# Changing a nanobody against a CO dehydrogenase flavoprotein C-terminal domain-containing protein

The target is a CO dehydrogenase flavoprotein C-terminal domain-containing protein from Actinomycetes.

Target sequence, possibly a single domain: MRDRQSYQFALASAAVALDIVAGTIRGARVAVGGVATVPWRLPAVERELQGRPIDAGLFRRAGELSVAGAQPLRENGFKVELLQRTVERQLATVAAMP

Starting nanobody, numbered sequentially along the chain: QVQLQESGGGLVQAGGSLRLSCAASGSISSIRRMGWYRQAPGKEREFVAGIDSNGGTYYADSVKGRFTISRDNAKNTVYLQMNSLKPEDTAVYYCAVSIKKWLGFDFWEPEDMNYWGQGTQVTVSS

Computed backbone of the complex, before any changes:
């Protein structure tokens, strides 16, 4: 019975870190966690963010890139969309932190 | 810019204790995480212990229960109390800080740190 809560909690796991100087991303770390999986660092997403100004469109594209390798998993489509939006939202949140 | 100075390393017999210190200077208000890493000859640098801005502490499994990290905010100094030392704890110990804004589950990979000390040698004899 407890598996449903643990399962849903793990589904949306992401970790993001940004180095921001004068509105520009100087460095980024992006990783996602899935159900019962080791966290998966996303170097391609990190490279896309590097050197770019803070921008909502950029973060949307980062979310899209973060799930690009999961296209064949149609039976897990809701997990893919959830992860995509989680990455996008967490990047925006981190960028807005004081 | 943050500068870090480690101290407290040395030679100790197995079962002994050492306390490492790391004093931070420069742009210290930007520090988000502070931690200790170590590197033994022929091995990759590995996480030992860390402390976040909320005072949460984190430990590698190999040192949990033996090492304690703490921070003195007034001195901008982090400490690593190392008890029950073993020969396999022999390494150069590095202090590191991250200024990255962070959200989500915690990674303490060396690549997550922005500034590093020069290291202090800890040698544990059998």
């Amino acid at each position: 019975m407890r598996d449903r809560q643990s399962y849903q909690f793990a589904l949306a796991s992401a970790a993001v870190a940004l180095d921001i100087v004068a509105g520009t991303i100087r460095g980024a770390r992006v990783a996602v966690g899935g159900v019962a999986t080791v966290p998966w660092r996303l170097p391609a997403v990190e490279r896309e963010l590097q050197g770019r100004p803070i921008d909502a469109g950029l973060f949307r594209r980062a979310g899209e890139l973060s799930v690009a390798g999961a296209q064949p998993l149609r039976e897990n489509g809701f997990k893919v969309e959830l992860l995509q939006r989680t990455v996008e939202r967490q990047l925006a949140t981190v960028a807005a932190m004081p | 810019q943050v500068q870090l100075q480690e101290s407290g390393g040395g030679l100790v017999q197995a079962g002994g204790s050492l306390r490492l210190s790391c004093a931070a200077s420069g742009s210290i208000s930007s520090i988000r995480r502070m931690g200790w890493y170590r590197q033994a000859p022929g091995k990759e640098r590995e996480f030992v212990a860390g402390i976040d801005s909320n005072g949460g502490t984190y430990y590698a499994d190999s040192v949990k229960g033996r090492f304690t990290i703490s921070r003195d905010n007034a001195k901008n100094t982090v400490y690593l109390q190392m008890n029950s030392l073993k020969p396999e704890d022999t390494a150069v110990y590095y202090c590191a800080v991250s200024i990255k804004k962070w959200l989500g589950f915690d990674f303490w990979e060396p690549e997550d740190m922005n500034y590093w000390g020069q290291g202090t040698q800890v040698t544990v004899s059998s």

Nothing here was measured at the bench, as all structures and effects on binding are computed.

## Lys100Phe

Lys100, in the nanobody's CDR3 loop, lies against target strand residues Ala17, Leu18 and Asp19 and forms a salt bridge with Asp19. Lys100Phe probably improves binding, and the variant becomes the parent sequence.

The ring keeps those neighbours and reaches target Gly27, Ala28 and Arg29, while binder Asp112 stops packing against Arg29. Covering more strand surface seems to outweigh the lost charge pair.

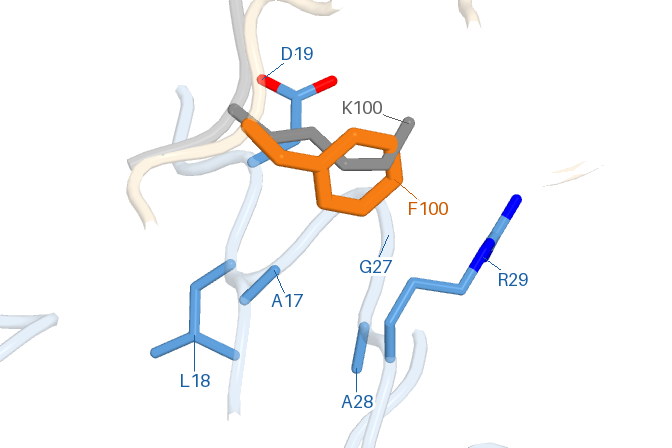
Lys100Phe, with the old side chain gray, the new one orange, and target Ala17 to Asp19 and Gly27 to Arg29 blue. These views use one predicted model apiece and draw its polar contacts as dashes; some don't hold up in repeat predictions, and the text doesn't count them.

## Phe105Val

Phe105 in CDR3 covers target Ser13 to Ala15, Ala31 to Gly33, and Pro39. With valine there, the nanobody is predicted to bind far more weakly than the parent sequence, so Phe105 stays.

No reliable pose emerges to explain why. Valine branches close to the backbone, which may suit this part of the loop poorly.

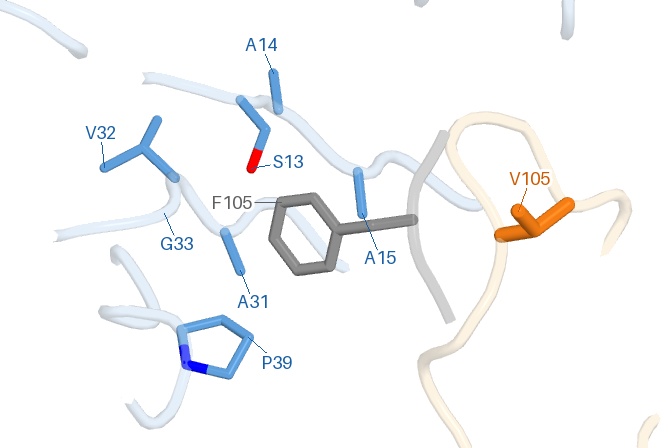
Phe105Val beside target Ser13 to Ala15, Ala31 to Gly33, and Pro39.

## Ser30Arg

Ser30 in CDR1 has no consistent contact with the target. Ser30Arg is likely a wash and is not kept.

Arginine forms a salt bridge with target Asp19, and binder Lys101 gains a hydrogen bond to the backbone of target Val94. The cost of immobilizing and partly dehydrating arginine may cancel these gains.

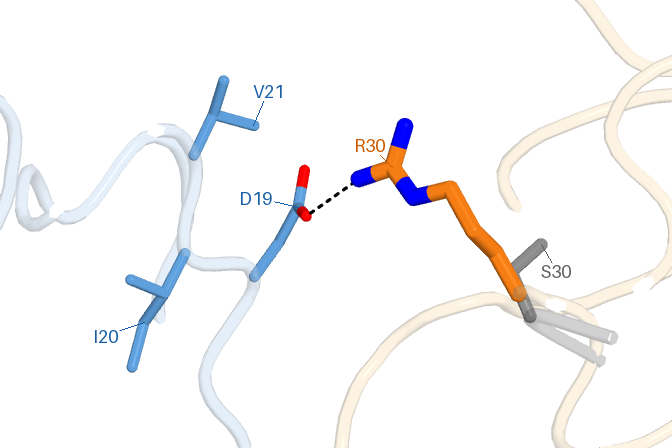
Ser30Arg near target Asp19, Ile20 and Val21.

## Asn114His

Asn114 in CDR3 hydrogen-bonds to target Asp19 in the starting design but has no steady partner in the parent sequence. Asn114His probably strengthens binding and is carried forward.

Histidine restores that bond, and binder Phe107 gains contact with target Val16 and Arg29. The rigid imidazole may present its donor to the carboxylate more effectively, helping the loop settle.

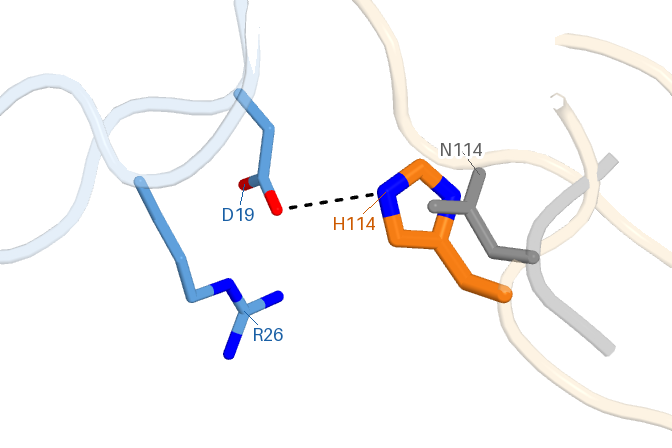
Asn114His with target Asp19 and Arg26.

## Glu111Gln

Glu111 in CDR3 makes a backbone hydrogen bond to target Arg29. The glutamine variant is expected to bind about as strongly as the parent sequence and is set aside.

The bond survives, plausibly because it needs no side-chain charge. Binder Phe107 loses contact with target Ala15, Val16 and Arg29 at little apparent cost.

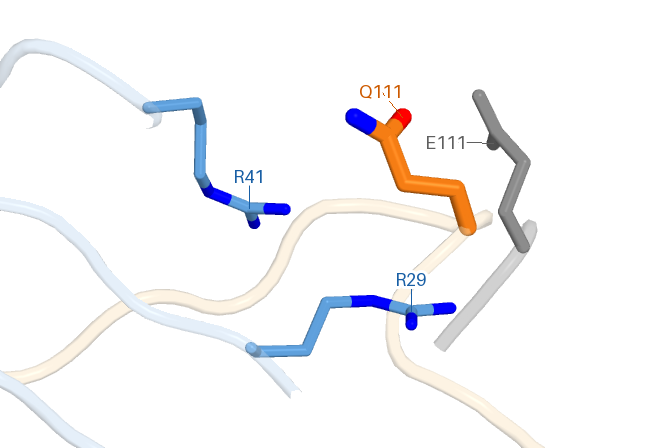
Glu111Gln with target Arg29 and Arg41.

## Lys101Ile

Lys101 in CDR3 pairs backbone to backbone with target Leu18, rests against target Met97 and hydrogen-bonds to the Met97 backbone. Lys101Ile is likely a major setback and is dropped.

The variant cannot be placed with confidence. Isoleucine has no side-chain donor, so losing the bond to Met97 is a plausible cause.

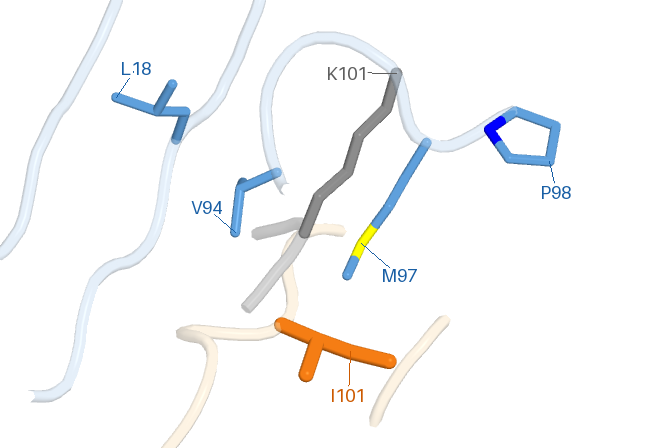
Lys101Ile laid onto the earlier pose, with target Leu18, Val94, Met97 and Pro98.

## Lys101Phe

An aromatic ring now replaces the same lysine, which links target Leu18 and Met97. Lys101Phe probably impairs binding severely, and the parent sequence stands.

Again the pose is uncertain. Added hydrophobic surface apparently cannot substitute for the amino group.

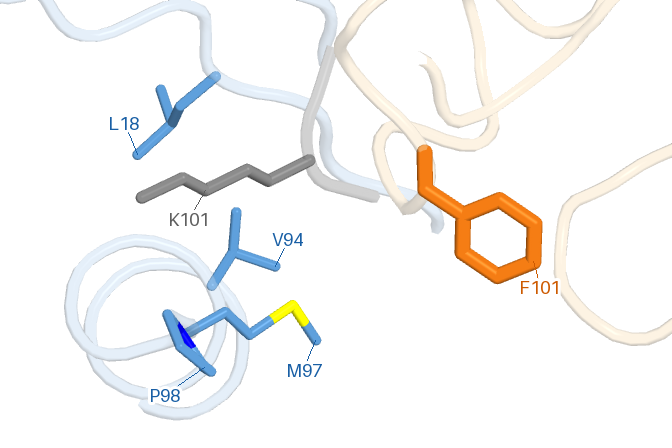
Lys101Phe laid onto the earlier pose, with target Leu18, Val94, Met97 and Pro98.

## Lys101Met

Methionine resembles the flexible lysine chain that lies against target Met97, but is uncharged. This variant is predicted to bind far more weakly than the parent sequence and is discarded.

It yields no dependable pose. Because the shape is similar, the result points more directly to lysine's charged, hydrogen-bonding tip.

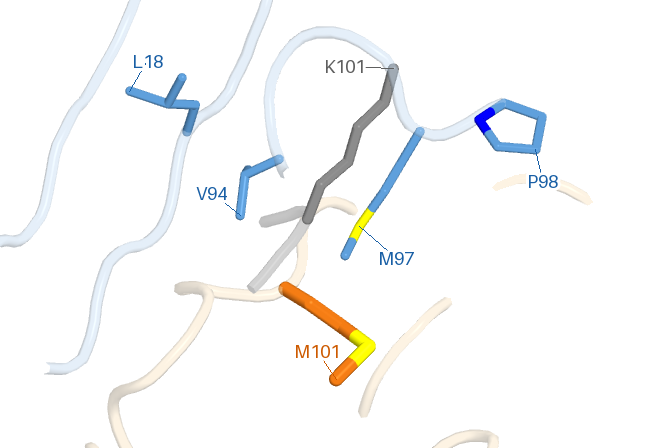
Lys101Met laid onto the earlier pose, with target Leu18, Val94, Met97 and Pro98.

## Lys101Ile/Phe105Tyr

This variant replaces the lysine beside target Met97 and adds a hydroxyl to the ring touching target Ser13 to Ala15, Ala31, Val32 and Pro39. The pair is likely a large setback and is not kept.

No trustworthy pose results. Lys101Ile alone could account for the loss, so tyrosine's effect remains unknown.

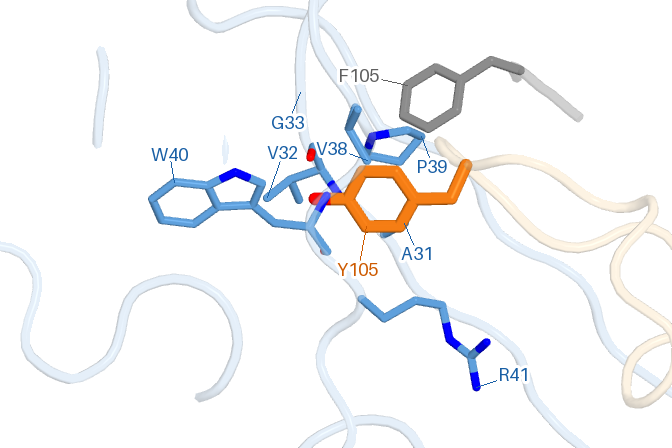
Phe105Tyr laid onto the earlier pose, with target Ala31 to Gly33 and Val38 to Arg41.

## Asp112Tyr

Asp112 in CDR3 forms a salt bridge with target Arg29. Asp112Tyr probably weakens binding, so aspartate stays.

Tyrosine lies against Arg29 without pairing with its charge, and binder Phe107 loses contact with target Val16, Arg29 and Arg41. These arginines appear to favor an acidic partner at position 112.

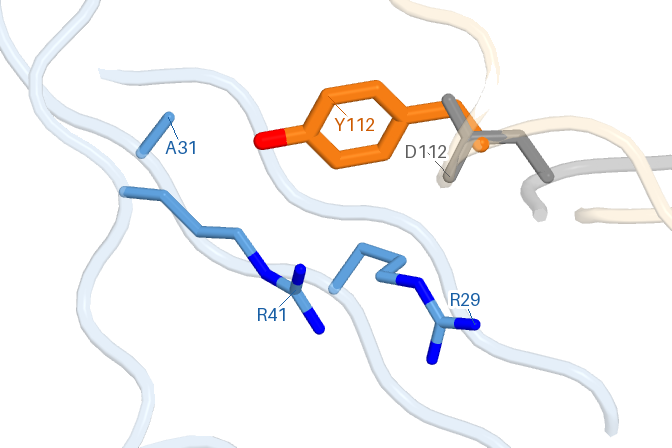
Asp112Tyr with target Arg29, Ala31 and Arg41.

## Arg32Gly

Arg32 in CDR1 hydrogen-bonds to the backbone of target Pro98. With glycine, computed binding is far weaker than for the parent sequence, and the change is rejected.

The binding geometry becomes uncertain. Glycine may both remove an anchor outside CDR3 and loosen CDR1.

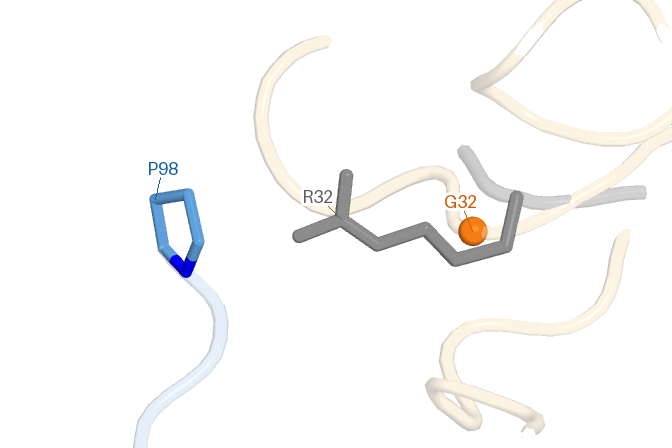
Arg32Gly with target Pro98.

## Phe100Ile/Phe107Val

Two CDR3 rings become smaller, branched side chains. Phe100 covers target Ala17 to Asp19, Gly27 and Arg29, while Phe107 covers target Ala15 to Ala17, Arg29, Ala31 and Arg41. The pair is likely a large step backward, and both rings stay.

Ile100 retains only Arg29, and Val107 merely grazes Ala15 and Ala31. Binder Trp102 gains contacts, but the bonds from Arg32 to target Pro98 and from Lys101 to target Leu18 disappear. Reduced coverage may shift the whole loop, although neither change can be blamed alone.

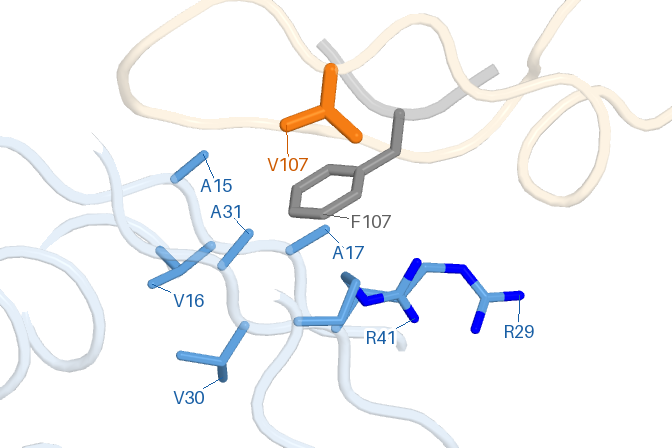
Phe107Val with target Ala15 to Ala17, Arg29 to Ala31, and Arg41.

## Phe100Trp

Tryptophan enlarges the ring lying over target Ala17 to Asp19, Gly27 and Arg29. Phe100Trp probably impairs binding greatly and is dropped.

The indole keeps these neighbours and adds target Ala28, while binder Phe107 loses target Val16. These contacts do not explain so large an effect, though the bigger ring may fit awkwardly.

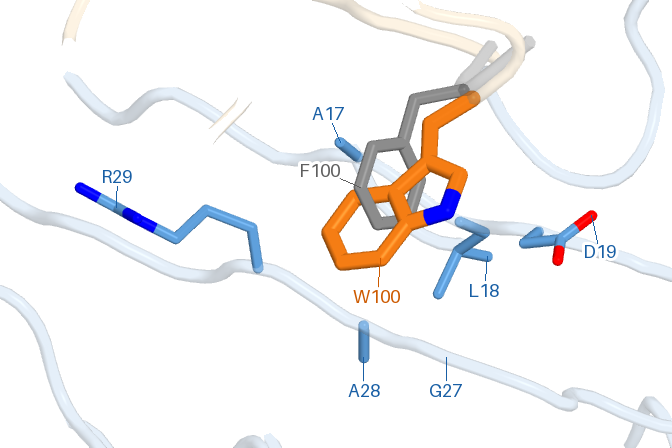
Phe100Trp with target Ala17 to Asp19 and Gly27 to Arg29.

## Gly104Asp

Gly104 in CDR3 only brushes target Ala14 and Ala15. The aspartate variant is predicted to bind far more weakly than the parent sequence, so glycine remains.

There is no convincing pose. The loop may need glycine's backbone freedom, or a charge may sit poorly beside the alanines.

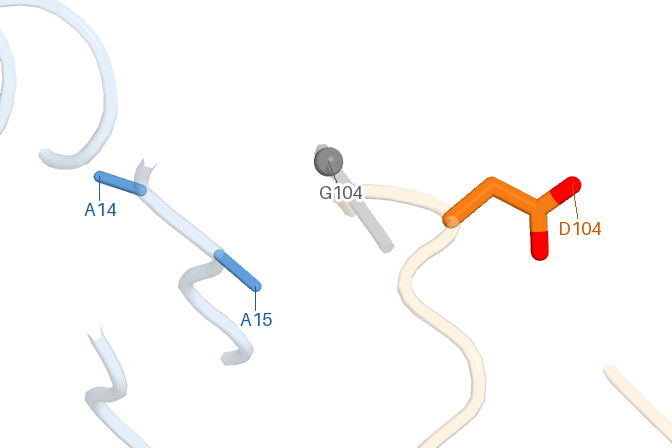
Gly104Asp laid onto the earlier pose, with target Ala14 and Ala15.

## Ile99Leu/Phe105Ala

In CDR3, Ile99 touches target Asp19, and Phe105 covers target Ser13 to Ala15, Ala31, Val32 and Pro39. Ile99Leu/Phe105Ala is likely an improvement, and both changes enter the parent sequence.

Leu99 lightly contacts target Leu18, Asp19 and Arg26. Ala105 makes no lasting contact, but binder Asp106 now rests against target Ala15 and Pro39. The loop may repack favorably, though neither change can take sole credit.

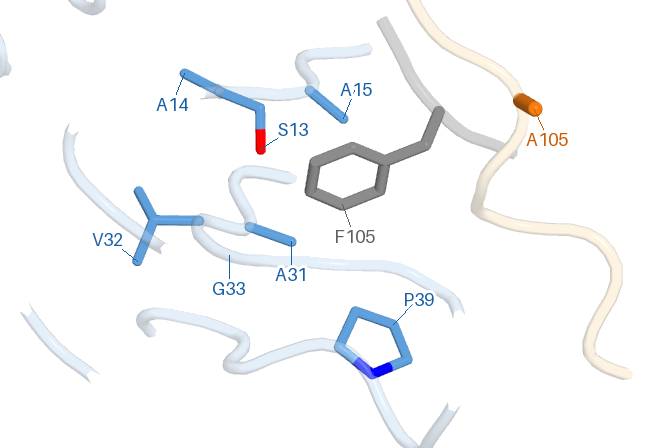
Phe105Ala with target Ser13 to Ala15, Ala31 to Gly33, and Pro39.

## Ser30Arg/Lys101Ile

Ser30 still lacks a steady partner, and Lys101 still bonds to target Leu18 and Met97. Ser30Arg/Lys101Ile probably impairs binding and is not kept.

Arg30 pairs with target Asp19 and touches Val21. Ile101 keeps the Leu18 backbone bond and contacts target Val94 and Met97, but the Met97 hydrogen bond is gone. Binder Asp106 also loses its packing. The missing lysine tip again offers a plausible explanation, although this variant does not isolate it.

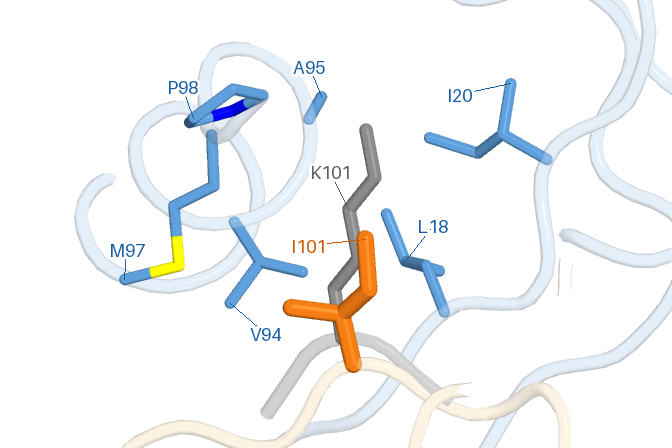
Lys101Ile with target Leu18, Ile20, Val94, Ala95, Met97 and Pro98.

## The resulting design

The best design carries Ile99Leu/Lys100Phe/Phe105Ala/Asn114His. It is predicted to bind far better than the starting nanobody, with moderate confidence in the modelled interface.

Final sequence: QVQLQESGGGLVQAGGSLRLSCAASGSISSIRRMGWYRQAPGKEREFVAGIDSNGGTYYADSVKGRFTISRDNAKNTVYLQMNSLKPEDTAVYYCAVSLFKWLGADFWEPEDMHYWGQGTQVTVSS

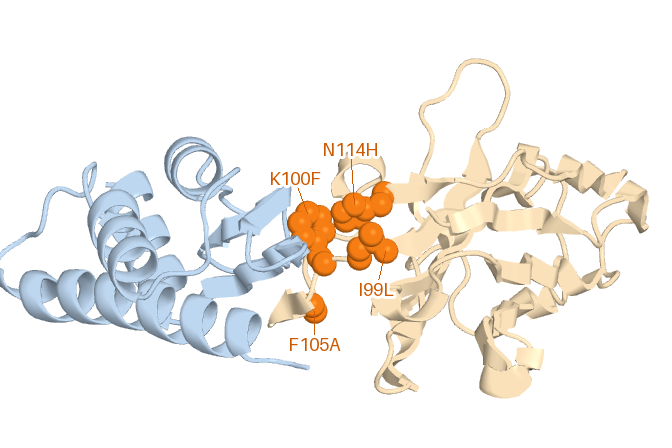
The final complex, with the target pale blue, the binder pale orange and the changed side chains as orange spheres.

## What this target wants from a binder

The predictions favor a CDR3 that lies along the target's strands, with binder Lys101 and Leu103 bonding backbone to backbone with target Leu18 and Val16. Leu103 also meets the target helix at Gln90, Thr93 and Val94. Binder Phe100, Trp102 and Phe107 supply aromatic cover for the small strand residues.

Around this core, the predictions favor specific polar partners: binder Lys101 and Arg32 for the backbones of target Met97 and Pro98, His114 for target Asp19, and Asp112 for target Arg29 and Arg41. Binder position 105 needs no ring, at least when alanine accompanies Leu99.

They disfavor hydrophobic replacements at binder position 101, tryptophan at 100, valine at 105, aspartate at 104, tyrosine at 112, glycine at 32, and shrinking Phe100 and Phe107 together.